Biochemist: The target is a HicB-like antitoxin domain-containing protein from the Terrabacteria group.

Target sequence: MRYTVVIEKGETSYGAYVPDLPGCIAVGETLEEVKTLIAEAIEFHLEAILEDGLPIPQPTSIAHEVEVLN

Starting nanobody: EVQLVESGGGVVQPGRSLRLSCAASGFAFKDSFLHWVRQAPGKGLEWIGNIFPDLGTMYNPSLKSLVTISRDDSTNTLYLQMNSLRAEDTAIYYCAKIKPGGSFWVGGRKNAYWGKGTLVTVSS

Predicted complex (target, then binder):
């Protein structure tokens, strides 16, 4: 099962969030760090949902890139 | 020193609106990943939403129609607008900033700065 992760680059850090898992977020100093942190956060987020007896949200988000001419 | 100070809480009647503020200092406010979280009496933490440096927002789906998060970079203030308040919205409301190397998920938090909270009581 794969969840789409969106990573936003700030001036000093990277933030990651998961569109299909609201509230699952990580912040890292490097791209590699934030990738590791969001993977861990997804695992904990899903464990908490299961502990509450709730259904696992299905991954329905897809990332798409569009080239813009300038 | 990172500081987050929530304000604007109080007793309100059901159906009313309320705007909470979070005064921030000690960090680059507009480059920060900021959150609102609440805790009802006797319950766990419930994530309300977050705002990103580019002013994008994401909300808890169960609250999306009731809340709006915004910020004013000129005053380093994060806002939570709440509408059509219900008794179940009674909670302590916190703002939070995730540190680099930190993460947040339902039921947990790691390496974040938290305010002391502001109490909202919704009662008739």
């Amino acid at each position: 099962m794969r969840y789409t992760v969106v990573i936003e680059k700030g001036e000093t850090s990277y933030g990651a969030y998961v569109p299909d898992l609201p509230g699952c977020i990580a912040v890292g100093e490097t791209l590699e760090e934030v990738k590791t942190l969001i993977a861990e956060a997804i695992e904990f987020h899903l464990e908490a949902i299961l502990e509450d007896g709730l259904p696992i949200p299905q991954p329905t988000s897809i990332a798409h890139e569009v080239e813009v001419l300038n | 020193e990172v500081q987050l100070v929530e304000s604007g809480g109080g007793v309100v009647q059901p159906g009313r609106s309320l705007r909470l503020s979070c005064a921030a200092s000690g960090f680059a406010f507009k480059d920060s990943f900021l959150h609102w979280v609440r805790q009802a009496p006797g319950k766990g933490l419930e994530w309300i939403g977050n705002i990103f440096p580019d002013l994008g927002t994401m909300y808890n789906p169960s609250l999306k129609s009731l809340v709006t998060i915004s910020r004013d970079d000129s005053t380093n203030t994060l806002y939570l607008q709440m509408n059509s308040l219900r008794a179940e919205d009674t909670a302590i409301y916190y703002c939070a900033k995730i540190k680099p190397g930190g993460s947040f998920w339902v039921g947990g938090r790691k390496n974040a700065y938290w305010g002391k909270g502001t109490l909202v009581t919704v009662s008739s």

Structural biologist: The structures are computed, so every effect on binding is a prediction rather than a measurement.

Biochemist: Numbering sequentially along each chain, what do the nanobody replacements F52K and D54Y do?

Structural biologist: The starting design, our template, has no reliable pose, so its contacts are unknown. Computed binding stays about level, and the template stands. Lys52 hydrogen-bonds to and rests against target Tyr17, while Tyr54 grazes target Lys9, with no evident benefit.

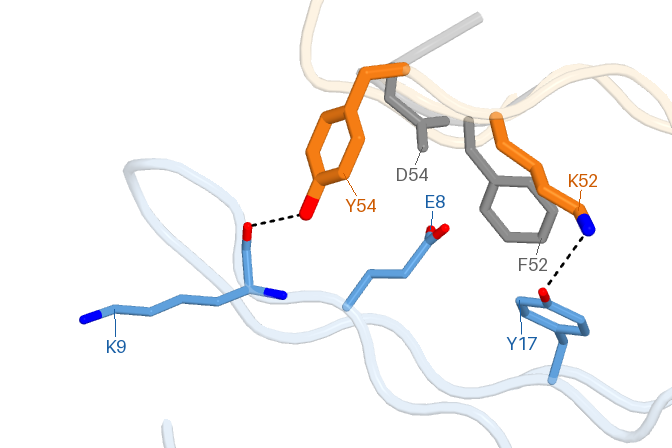
F52K and D54Y near target Glu8, Lys9 and Tyr17, with old side chains gray, new ones orange and target residues blue. The close-ups each come from a single predicted structure, whose polar contacts are dashed; the description keeps to bonds found in a majority of the models.

Biochemist: What about F33N in CDR1 with V106R in CDR3?

Structural biologist: Neither original residue has known contacts. The pair is less likely to bind, by the model, and is dropped. The pose remains uncertain, offering no explanation.

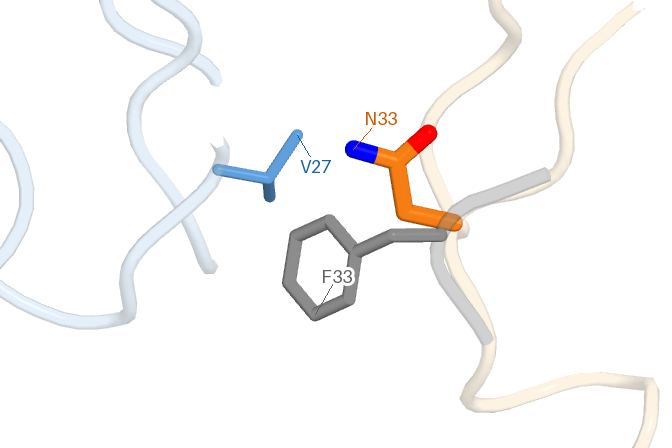
F33N near target Val27, with the old binder laid onto the new pose.

Biochemist: And F104Y with W105Y?

Structural biologist: The original CDR3 rings have no defined partners. Computed binding hardly moves, so the template stays. Neither tyrosine can be placed reliably.

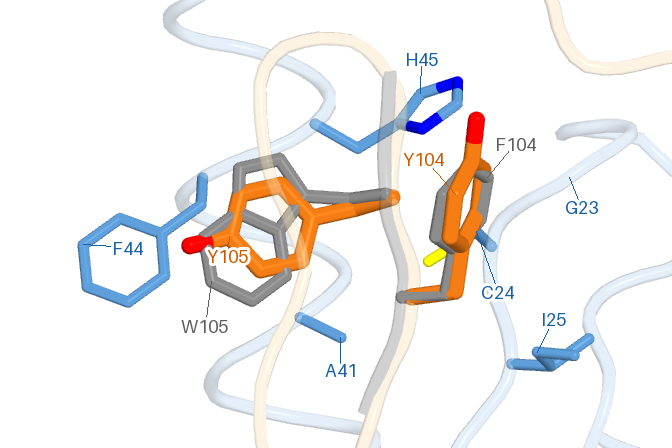
F104Y and W105Y near target Ile25, Ala41, Phe44 and His45.

Biochemist: How do F33V and V106W fare?

Structural biologist: Again, there are no starting contacts to consult. Computed binding goes down, and both are discarded. Without a settled pose, neither can be singled out.

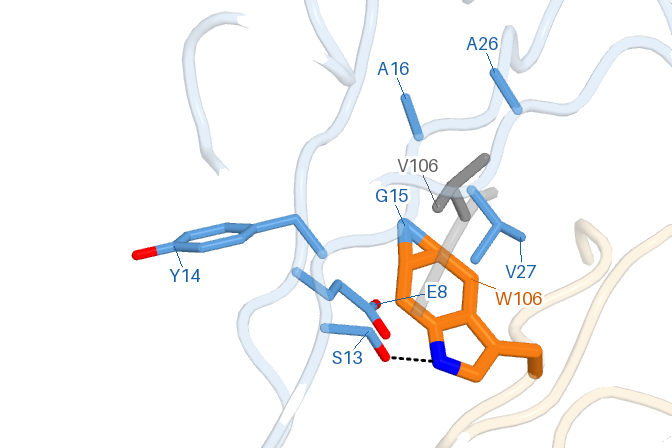
V106W near target Glu8, Tyr14 and Val27, with the old binder laid onto the new pose.

Biochemist: What does G102S do?

Structural biologist: Gly102, in CDR3, has no established partner. The variant is about as likely to bind, by the model, and isn't kept. Its placement is still unresolved.

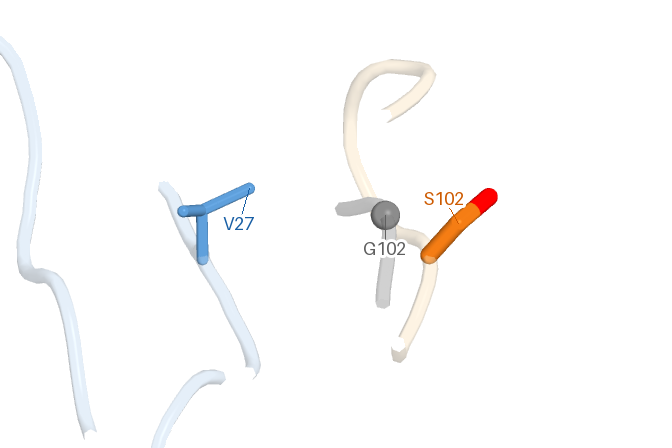
G102S near target Val27.

Biochemist: And V106F alone?

Structural biologist: Val106 has no dependable contacts. The modelled interface improves, making this the template. Phe106 lies against target His45, Ala48, Ile49 and Asp52 on a helix, plus loop residue Leu54, and its backbone hydrogen-bonds to His45. The ring probably anchors CDR3 on this largely nonpolar patch. Tryptophan may have been too bulky, though its companion replacement clouds that comparison.

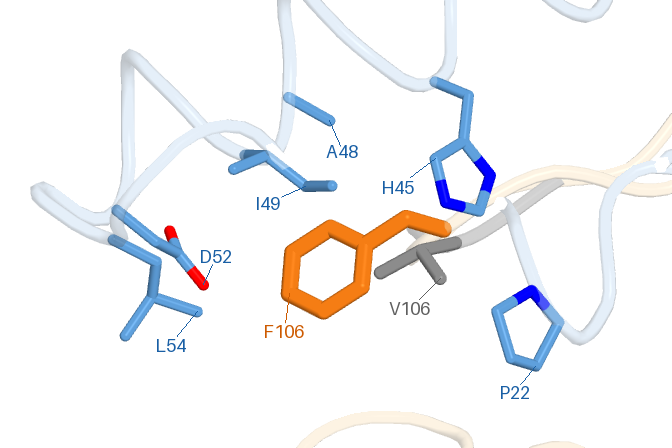
V106F near target His45, Ala48, Ile49, Asp52 and Leu54.

Biochemist: What happens with S103A and F106Y?

Structural biologist: Ser103 touches target Ala26, and Phe106 covers that helical patch. Computed binding goes up, and both enter the template. Ala103 and Tyr106 keep those contacts, and Tyr106 adds a hydrogen bond to target Asp52, although binder Asp31 leaves target Glu11. The new bond may help, as may alanine's better match to nonpolar Ala26, but this round cannot separate them.

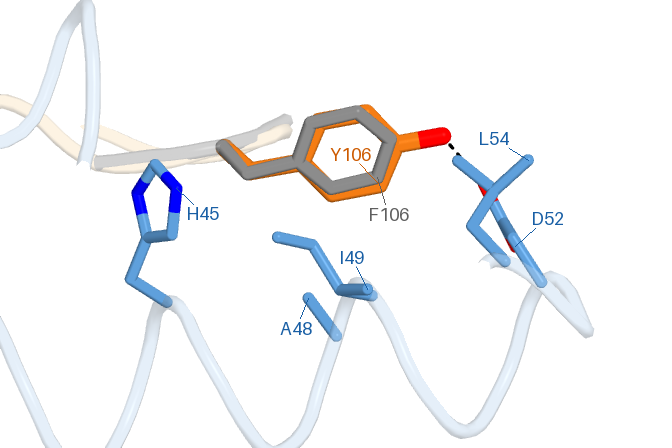
F106Y near target His45, Ala48, Ile49, Asp52 and Leu54.

Biochemist: How about F33Y with P100I?

Structural biologist: Phe33 rests on target Glu8, Gly15 and Val27, while Pro100 only brushes target Val27 and Glu29. This design is more likely to bind, by the model, and becomes the template. Tyr33 hydrogen-bonds to Glu8 and still meets Gly15, Ile100 nestles against target Ser13, Gly28 and Glu29, and binder Asp31 no longer sits near the like-charged target Glu11. Hydrogen bonding, fuller packing and reduced repulsion could all contribute.

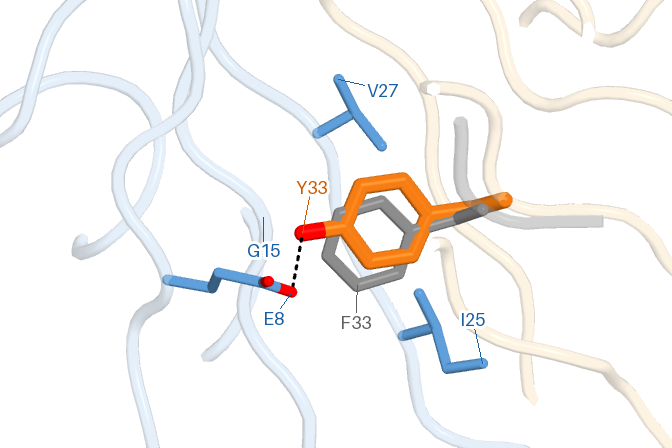
F33Y near target Glu8, Gly15, Ile25 and Val27.

Biochemist: What does K99R do in CDR3?

Structural biologist: Lys99 skims target Val27. Computed binding is essentially unchanged, so lysine stays. Arginine also just skims Val27, probably too marginal a contact to matter. Binder Tyr33 gains contact with Val27 and a hydrogen bond to the backbone of target Gly15, without apparent gain.

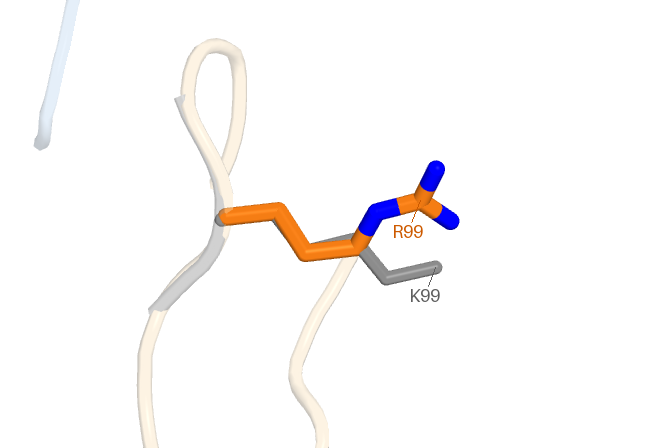
K99R, with no target residue close enough to draw.

Biochemist: And G102A with Y106P?

Structural biologist: Gly102 pairs backbone to backbone with target Val27, and Tyr106 sits on the helical patch. The modelled interface deteriorates sharply, and the template stands. Ala102 keeps its pairing, but Pro106 touches only target Gly23 and His45, and neighbouring CDR3 residues lose contacts. Proline lacks both the aromatic ring and a backbone NH, a likely cause, although alanine may share the blame.

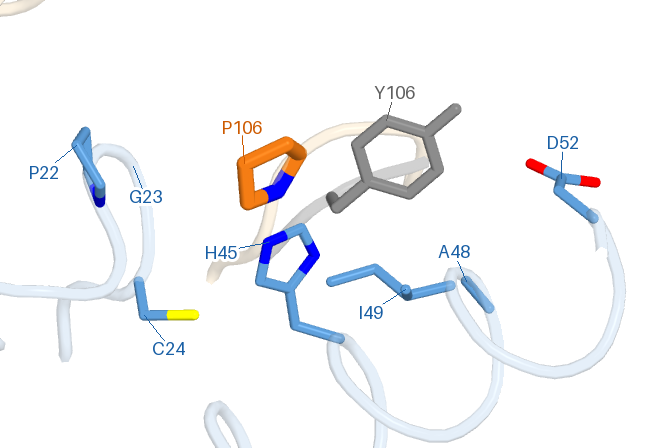
Y106P near target Gly23, His45, Ala48, Ile49 and Asp52.

Biochemist: What about M58W in CDR2 with I98L in CDR3?

Structural biologist: Met58 touches target Pro22, and Ile98 meets target Ile25 and Val27. Computed binding holds roughly steady, and neither is kept. Trp58 shifts to target Tyr17 and Pro19, while Leu98 adds target Ala26. These look like comparable ways of covering nonpolar surface.

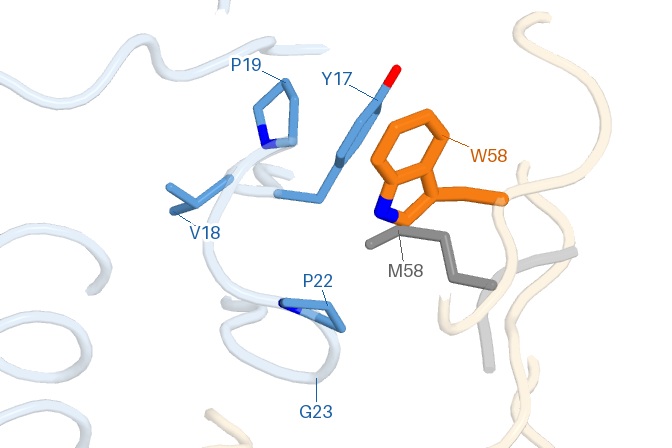
M58W near target Tyr17, Pro19 and Pro22.

Biochemist: How do N50V and G101M fare?

Structural biologist: Asn50, in CDR2, contacts target Ile25, and Gly101 hydrogen-bonds to target Val27 through their backbones. The pair is far less likely to bind, by the model, and is dropped. No reliable pose remains. Perhaps methionine cannot fit where glycine approaches the target strand, but the effect of losing Asn50 cannot be separated.

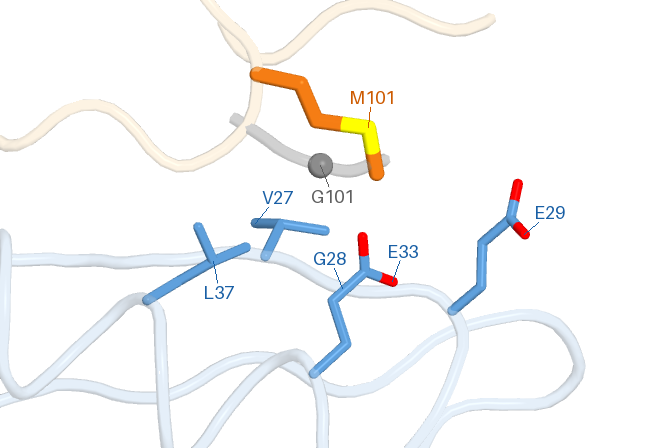
G101M near target Val27, Gly28, Glu29, Glu33 and Leu37.

Biochemist: And M58L?

Structural biologist: Met58 leans on target Pro22. The modelled interface is about as good, so methionine stays. Leu58 meets target Tyr17 instead, apparently an even exchange of hydrophobic contacts.

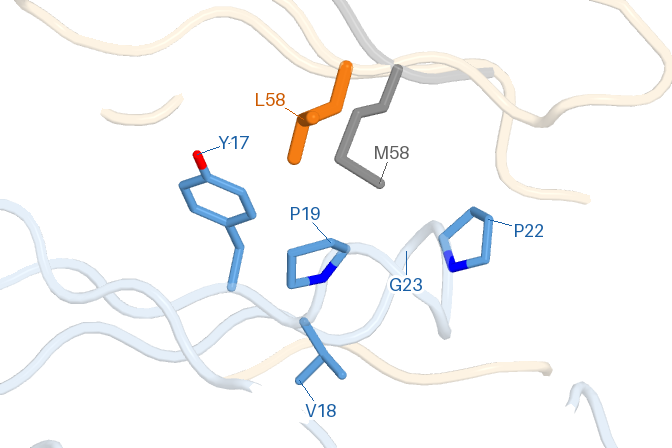
M58L near target Tyr17, Pro19 and Pro22.

Biochemist: What comes of W105Y with A112L?

Structural biologist: Trp105 lies on target Ala41, Phe44 and His45, while Ala112, further along CDR3, has no steady partner. Computed binding goes up, and both join the template. Tyr105 meets the same helix residues, Leu112 has no lasting target contact either, and binder Tyr33 picks up target Val27. Those contacts don't clearly explain the gain or identify its source.

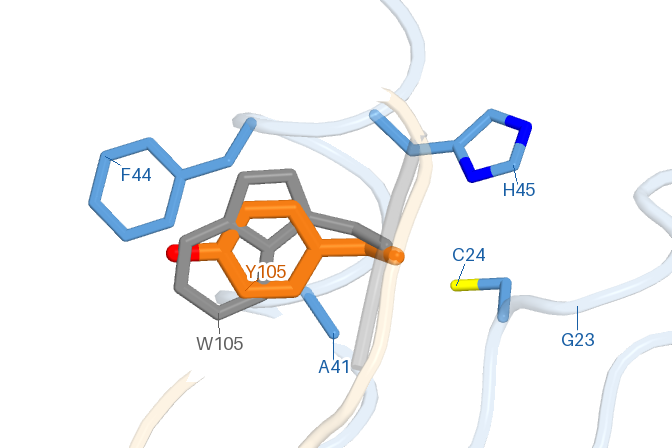
W105Y near target Ala41, Phe44 and His45.

Biochemist: How about K99Y with F104I?

Structural biologist: Lys99 grazes target Val27, and Phe104 shares a backbone hydrogen bond with target Ile25. Computed binding goes down, so the template stays. Tyr99 still only grazes Val27, while Ile104 keeps the bond and adds packing against Ile25. The contacts don't account for the decline.

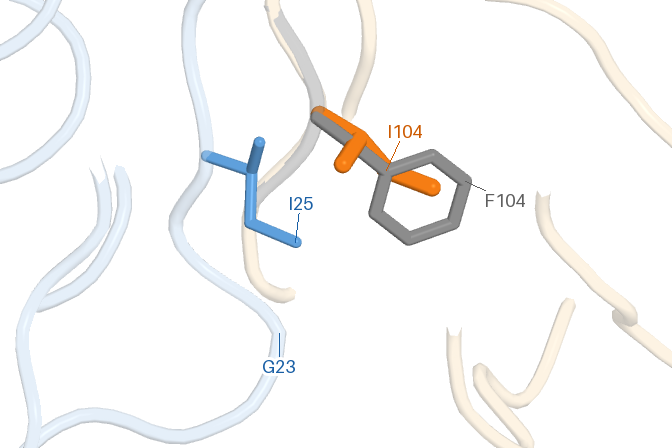
F104I near target Gly23 and Ile25.

Biochemist: What does M58N do?

Structural biologist: In this template, Met58 touches target Pro19 and Pro22. The modelled interface deteriorates, and methionine is retained. Asn58 scarcely reaches target Tyr17, and binder Tyr33 loses its hydrogen bond to target Glu8. Since leucine and tryptophan are tolerated, this position probably needs a hydrophobic side chain.

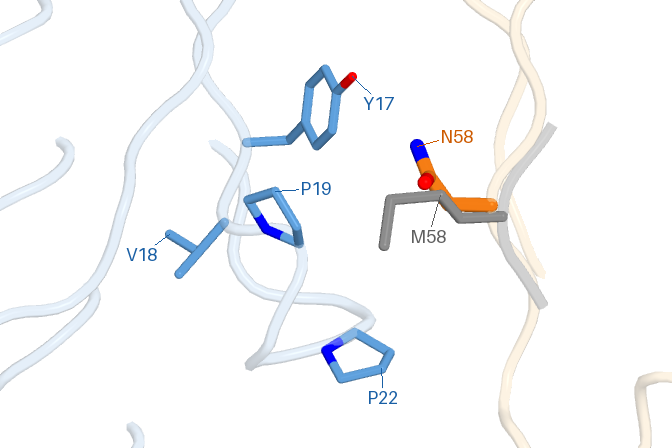
M58N near target Tyr17, Pro19 and Pro22.

Biochemist: And D54S in CDR2?

Structural biologist: Asp54 sits close to target Glu8, both negatively charged. The variant is more likely to bind, by the model, and becomes the template. Ser54 hydrogen-bonds to Glu8 through its side chain and backbone. Binder Pro53 and Leu55 also engage Glu8, though Met58 leaves target Pro22. Removing the repulsion probably lets the loop close in. Tyrosine removed that charge earlier too, but it is bulkier and came with F52K in an unsettled design.

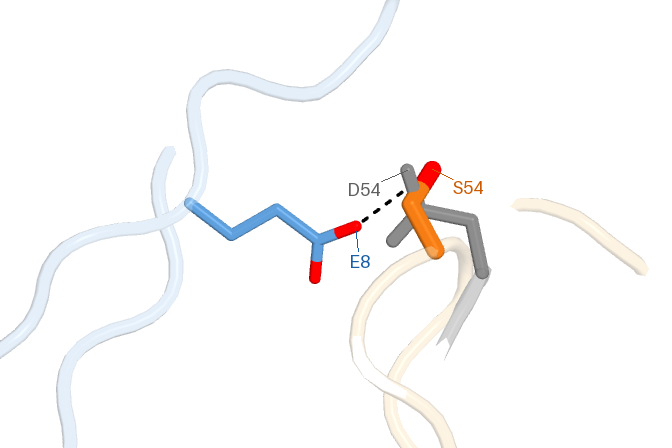
D54S near target Glu8.

Biochemist: What happens with Y105V?

Structural biologist: Tyr105 rests on target Ala41, Phe44 and His45. Computed binding goes down steeply, so tyrosine stays. Val105 touches the same residues, but binder Phe52 loses packing with target Gly15 and Ile25, as does Ser54 with target Glu8. A small branched side chain probably fills this site less well than either aromatic ring, which may unsettle CDR2.

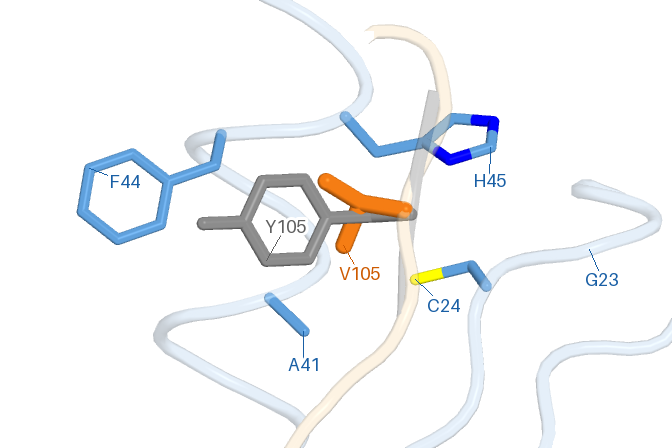
Y105V near target Ala41, Phe44 and His45.

Biochemist: Which design comes out best overall?

Structural biologist: The one carrying F33Y, D54S, P100I, S103A, W105Y, V106Y and A112L. By the model, it is far more likely to bind than the start, and its interface is confidently predicted.

Final nanobody: EVQLVESGGGVVQPGRSLRLSCAASGFAFKDSYLHWVRQAPGKGLEWIGNIFPSLGTMYNPSLKSLVTISRDDSTNTLYLQMNSLRAEDTAIYYCAKIKIGGAFYYGGRKNLYWGKGTLVTVSS

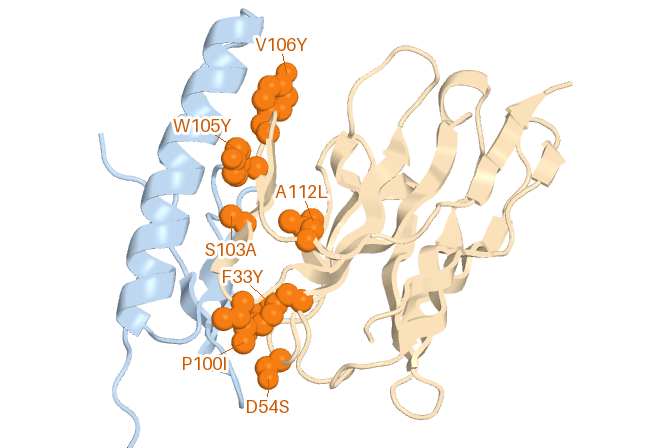
The whole final complex, with the target pale blue, the binder pale orange and side chains that differ from the start as orange spheres.

Biochemist: So what does this target want from a binder?

Structural biologist: The predictions favor a CDR3 that pairs with a target strand and lays aromatic rings on the helix. Binder Gly101, Gly102 and Phe104 supply the backbone bonds to target Val27 and Ile25, with small Ala103 between them and hydrophobic Ile98 and Ile100 alongside. Tyr105 covers target Ala41, Phe44 and His45, Tyr106 spans the patch from His45 to Leu54 while bonding to target Asp52, and Lys110 forms a salt bridge with target Glu40.

Around target Glu8 and Gly15, they favor neutral hydrogen-bond donors such as binder Ser54 and Tyr33. Near target Tyr17, binder Phe52, Leu55 and Met58 provide hydrophobic cover. They disfavor an acid at binder position 54, a small polar residue at 58 and valine at 105. Proline at 106 and bulk at 101 also look risky, though that evidence comes only from paired replacements.